An aspartate near the end of a helix sat at the heart of this site, flanked by glutamates and a small hydrophobic patch. The target was a response regulatory domain-containing protein from Candidatus Marinimicrobia, and the binder was a nanobody, numbered sequentially along its chain.

Target sequence: MNQTEKTFADYKGTENVLVVEDEEMTRNMVTEILEGLGYTVLNAPNAETAIEISDDFEDDIHLLLSDVIMPLMNGKQLSNQLAMSRPTMKVLFMSGYTDNMLAPYGILEENIHFLQKPFSVKILTQKVRETLDS

Starting nanobody: QVQLVESGGGLVQAGGSLRLSCAASGSNIRLVNMGWYRQAPGKQRELVATITRHGKIKYADSVKGRFTISRDNAKNTVYLQMNSLKPEDTAVYYCRHWVLRNRSLKDYWGQGTQVTVSS

The predicted pose of the binder on its target:
Amino acid sequence: MNQTEKTFADYKGTENVLVVEDEEMTRNMVTEILEGLGYTVLNAPNAETAIEISDDFEDDIHLLLSDVIMPLMNGKQLSNQLAMSRPTMKVLFMSGYTDNMLAPYGILEENIHFLQKPFSVKILTQKVRETLDS
Amino acid sequence: QVQLVESGGGLVQAGGSLRLSCAASGSNIRLVNMGWYRQAPGKQRELVATITRHGKIKYADSVKGRFTISRDNAKNTVYLQMNSLKPEDTAVYYCRHWVLRNRSLKDYWGQGTQVTVSS
């Protein structure tokens, strides 16, 4: 109990993160939190825009942080497509669904990282750092 | 400020050809991605052809083999050569300019040019 609790600064990073989230307020909040920790954040409202960003971005993308459930192309399909040109990119999914509802998307595999909505600033920043360090 | 002006639309018989032009100002097109999109009445806007700043070209399946996108950097202009036109190609055609700027895409659209293909 007397160990110093980790602070916001303990989860700092310099990696490049692509955030894919259709809800603008959530997308902006995540972007601001991660930029405040030192990450370079790219953001997109959907999978198609995320692909256009990835094609246009000339540096590594170290983490894809994406909604699972999206119209037209879901987060798993997006991650598979981006991995073809970015095989070292880590993936963290965001979802409000239970594990049972995620099975059709292939998200329940043991090596898949996900972040359940709603999440706190602390949980977001911890999971991002944990995923990047895995 | 980026401005895009489409031209070359019009009425044409099925089987005919048209060449659309998109003249850009306020931006150097070799540094950005360019494309053509179309919208038929009552339908959503759809991709027709794109060319990235790195030269990667993509076509919608419905136009592949009939349409060709190209750019002339000296004239700061992107073209769409449309051959073997069909009535279902009837739409307003829009030019799009986009590039990653800071965190997200910044895009601009022209006002569109009408293409009407008669049977």

All structures and effects on binding came from prediction, and none was measured.

The target offered T49, E52, I53, D55 and the central D56 on a helix, F57 and E58 on the following loop, and T40, V41 and L42 on a strand. Each step was compared with the template, the best design up to that point.

The first step was R53->E in CDR2. The binder's R53 had formed salt bridges with target D56 and E58 and a hydrogen bond to the D56 backbone. Predicted affinity was far lower than the template's, and no reliable binding pose emerged. An acid facing two other acids probably turned attraction into repulsion.

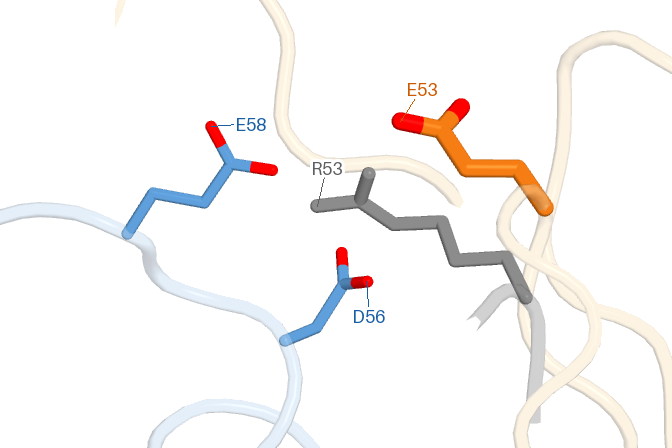
R53->E beside target D56 and E58, with the old side chain gray, the new one orange and target residues blue. In every panel, a dashed line is a polar contact in that particular model; the text follows the consensus of the predictions, so the two can differ.

V99->F + R103->E altered CDR3. V99 had only grazed target D56, while R103 had paired with target E35, rested against V41 and shared a backbone hydrogen bond with N43. With these swaps, the binder was expected to bind far less avidly. The model could not place it with confidence. Charge reversal near E35 or added bulk near D56 could each have been responsible.

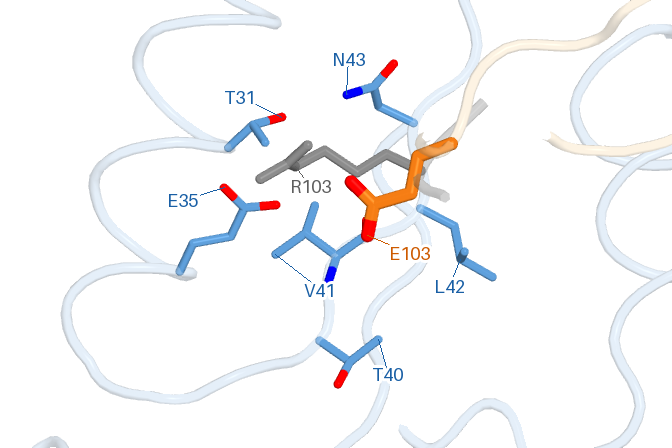
R103->E with target T31, E35 and T40 through N43.

N33->Y + K56->G changed CDR1 and CDR2. The binder's N33 had hydrogen-bonded to target D56, and its K56 had brushed target D55. Once both were introduced, the modelled interaction weakened sharply, leaving the pose uncertain. Tyrosine may have been too large for the asparagine's place, though the glycine's effect could not be separated out.

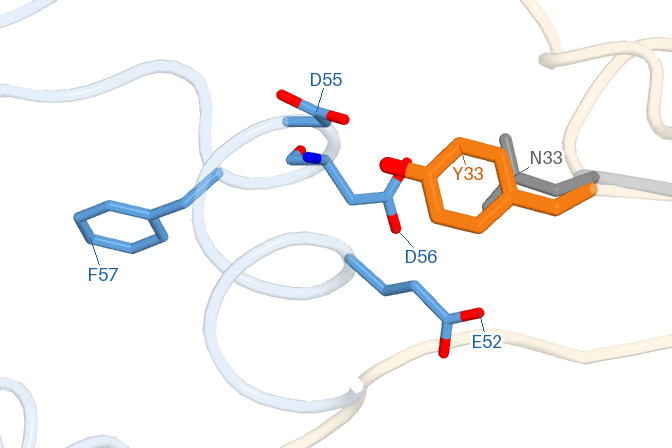
N33->Y laid onto the earlier design's pose, with target E52, D55, D56 and F57.

W98->D replaced a CDR3 tryptophan that had only lightly touched target E52. Predicted engagement of the target waned severely, and no dependable pose remained. So small a contact hardly explained this. The new acid may have repelled E52, or the ring may have been supporting the loop.

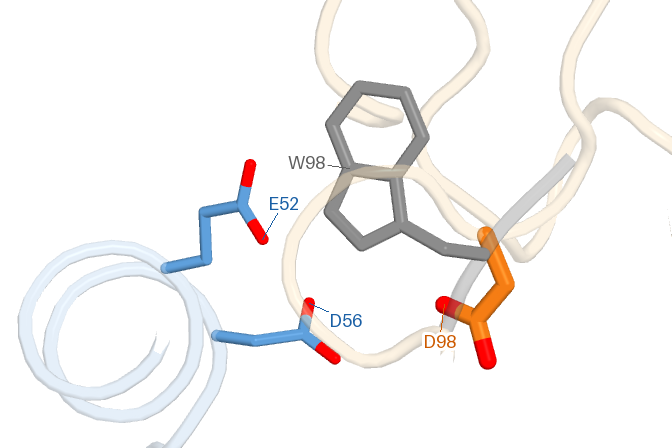
W98->D laid onto the earlier design's pose, near target E52 and D56.

R96->Q + L100->Y came next, both in CDR3. R96 had made a salt bridge with target E52. L100 had nestled against target L42, I53, D56 and F57, and its backbone had hydrogen-bonded to D56. With both swaps present, the computed hold loosened greatly, and the binder found no convincing placement. Losing a charge pair and crowding the hydrophobic patch were both plausible causes.

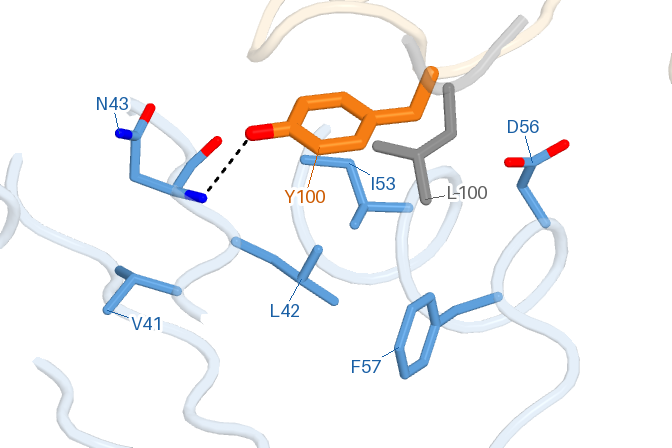
L100->Y with target V41, L42, N43, I53, D56 and F57.

L100->H changed that same leucine alone. The variant showed a clear loss in predicted affinity. Histidine hydrogen-bonded to target E52 and lay against E52 and I53, leaving L42, D56 and F57. The binder's H54 now met target E58, and its K56 and K58 formed salt bridges with target D55. However, the N33 bond to D56, the R103 bond to N43 and the L105 contact with T49 disappeared. The binder apparently shifted, and new polar contacts did not make up for leucine's fit.

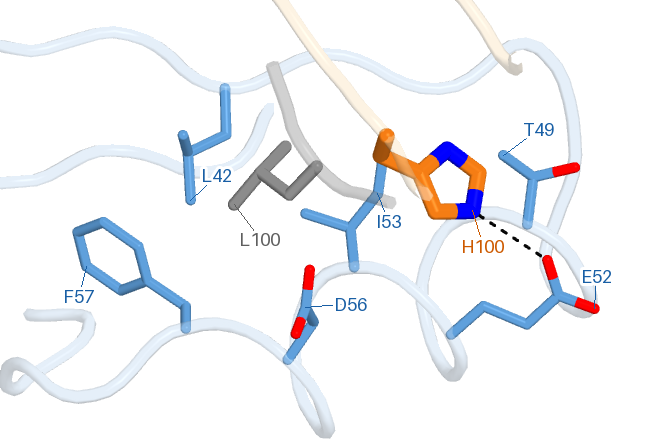
L100->H with target L42, T49, E52, I53, D56 and F57.

V99->A + D107->E involved two peripheral CDR3 residues: V99 had skimmed target D56, and D107 had no persistent target contact. Predicted affinity was higher, and this variant became the template. A99 and E107 touched the target as little as their predecessors, but the binder's W98 now settled against target E52. The loop may have seated better, though neither swap could be credited alone.

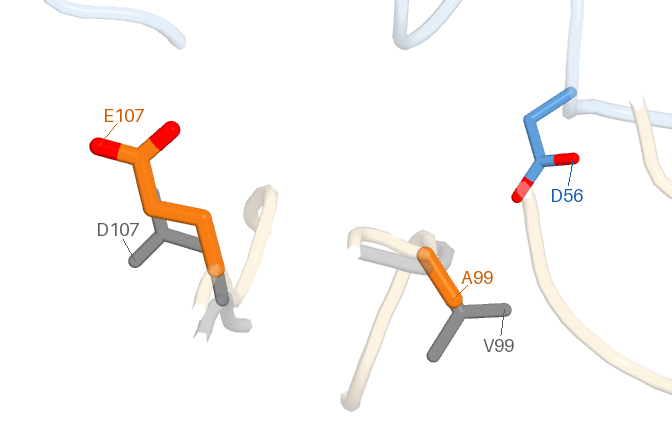
V99->A + D107->E, with target D56.

R53->E + L105->I was tried on the new template. The binder's R53 had engaged target D56 and E58, and L105 in CDR3 had lain across target T49, E52 and I53. The pair was predicted to bind much less avidly. I105 kept the leucine's contacts, but E53 put a negative charge close to target E58, and the binder's L100 lost its backbone bond to D56. Given the earlier result for R53->E alone, charge reversal was the likely cause.

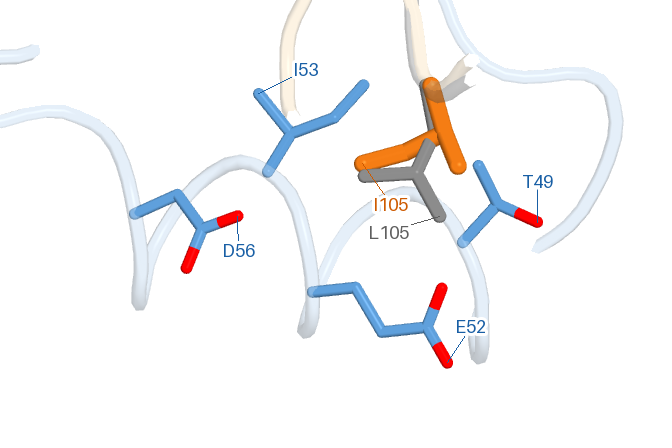
L105->I with target T49, E52, I53 and D56.

L105->I was then made by itself, replacing the leucine that covered target T49, E52 and I53. The modelled interaction strengthened, and the swap joined the template. Isoleucine touched the same three residues, so the contacts did not explain the gain, although its branching may have suited the helix surface. This also pointed to R53->E as the liability in the previous step.

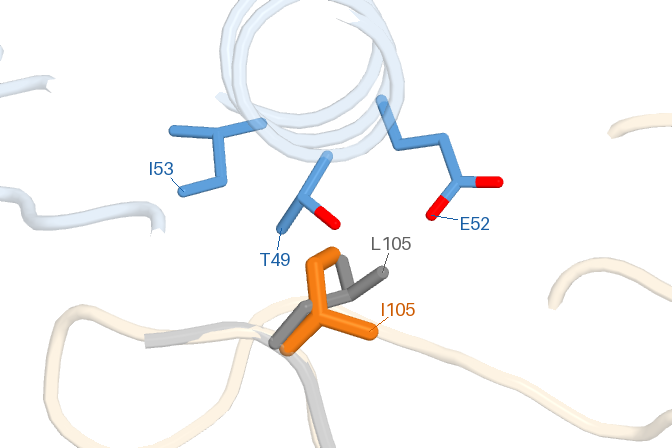
L105->I against target T49, E52 and I53.

N33->T replaced the binder asparagine that hydrogen-bonded to target D56. Computed engagement fell steeply, with no trustworthy pose. Threonine can also donate a hydrogen bond, but it is shorter and branched. Together with the tyrosine variant, this suggested a need for asparagine's particular reach and shape.

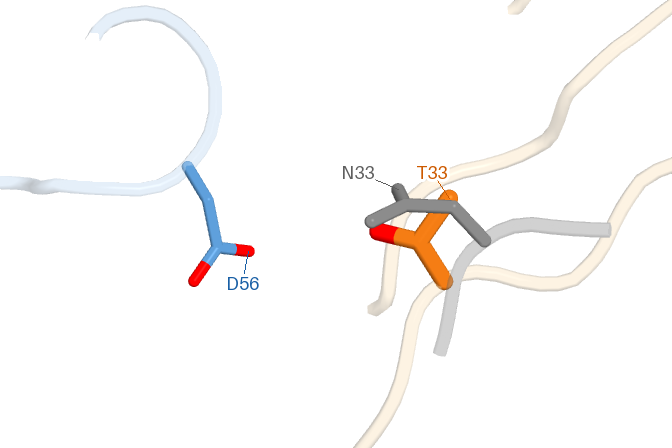
N33->T beside target D56.

W98->R removed the binder's ring that now rested on target E52. The predicted hold loosened drastically, and the pose became unreliable, even though arginine could in principle pair with glutamate. Since both charges had fared badly here, the tryptophan's broad aromatic surface was probably what mattered.

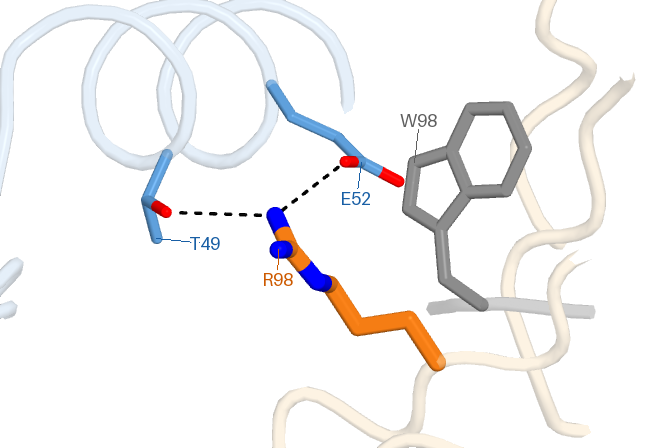
W98->R near target T49 and E52.

L100->Q + S104->R changed two CDR3 positions. In this template, L100 had contacted target I53, D56 and F57 and kept its backbone bond to D56, while S104 had just reached target N43 and I53. The result was a large loss in predicted affinity, without a credible pose. A polar amide on the hydrophobic patch was a likely cost, as the histidine result suggested, but the bulky arginine could have contributed.

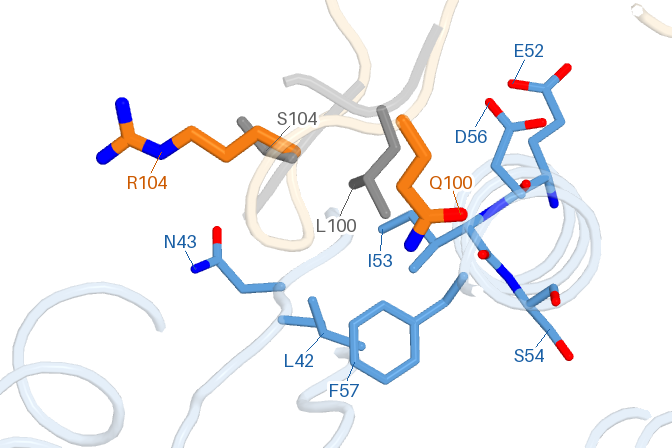
L100->Q + S104->R laid onto the earlier design's pose, with target L42, N43, E52, I53, S54, D56 and F57.

R103->K + I105->N followed. The binder's R103 by now leaned on target T40 and L42, retaining its backbone bond with N43, and I105 covered target T49, E52 and I53. Predicted affinity was far below the template's, and the binder's position was unresolved. Asparagine probably removed useful nonpolar contact with the helix, although the lysine's share remained unknown.

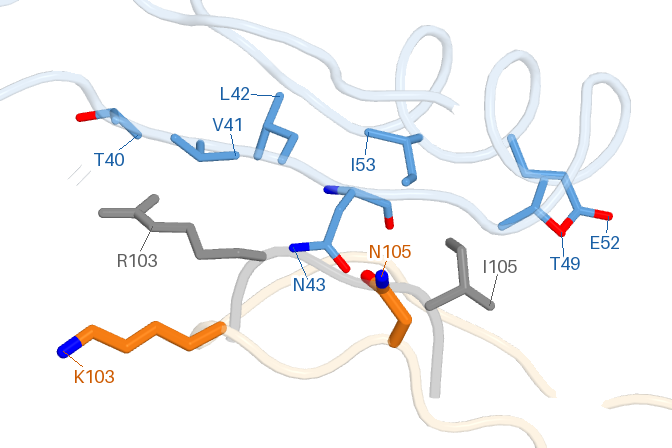
R103->K + I105->N laid onto the earlier design's pose, with target T40 through N43, T49, E52 and I53.

R96->L replaced the binder arginine that paired with target E52. The variant was expected to bind far less avidly, and it yielded no well-defined pose. Leucine could not balance the glutamate's charge, which suggested that losing this salt bridge had also hurt the earlier glutamine variant.

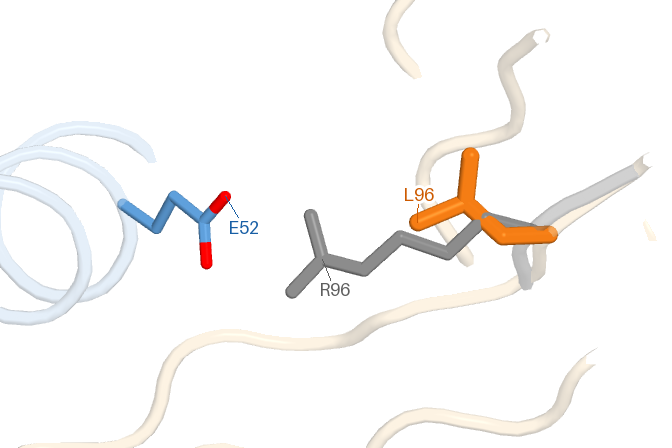
R96->L beside target E52.

R103->L + S104->Q altered neighboring binder residues. R103 had lain against target T40 and L42 and bonded to the N43 backbone, and S104 had marginal contact with target N43 and I53. The modelled interaction strengthened, making this the template. L103 kept the T40 and L42 contacts without the N43 bond, Q104 made no lasting target contact, and I105 no longer touched T49. Leucine may have suited the strand's nonpolar surface, but the swaps were not tested separately.

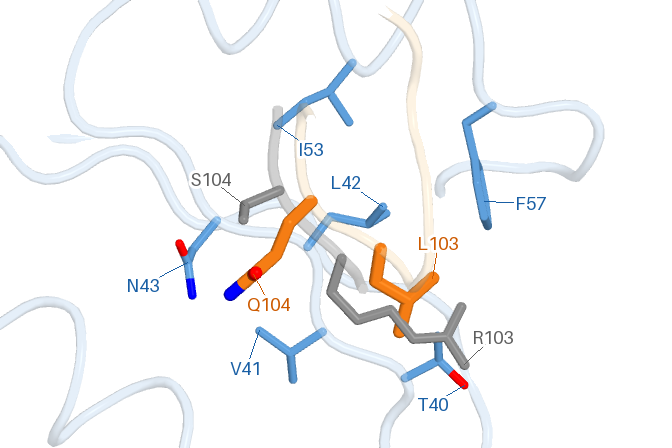
R103->L + S104->Q with target T40 through N43, I53 and F57.

The best design overall carried V99->A + R103->L + S104->Q + L105->I + D107->E. It was predicted to bind far better than the starting nanobody, with a confidently modelled interface.

Final sequence: QVQLVESGGGLVQAGGSLRLSCAASGSNIRLVNMGWYRQAPGKQRELVATITRHGKIKYADSVKGRFTISRDNAKNTVYLQMNSLKPEDTAVYYCRHWALRNLQIKEYWGQGTQVTVSS

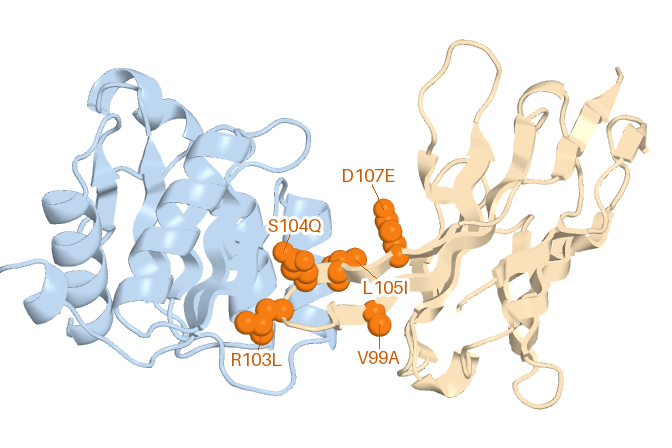
The final complex, with the target pale blue, the binder pale orange and side chains that differ from the start as orange spheres.

The predictions favored a binder that met the target's acids with well-placed partners: arginine at binder position 53 for target D56 and E58, arginine at 96 for E52, and asparagine at 33 for D56. Around these they favored nonpolar side chains: tryptophan at 98 against target E52, leucine at 100 on L42, I53, D56 and F57, and isoleucine at 105 on E52 and I53. Leucine at 103 on T40 and L42 was supported only alongside Q104, and A99 only alongside E107. The changes to avoid were an acid at binder position 53, either charge at 98, loss of the charge at 96, a differently shaped residue at 33, and polar replacements at 100 and probably 105.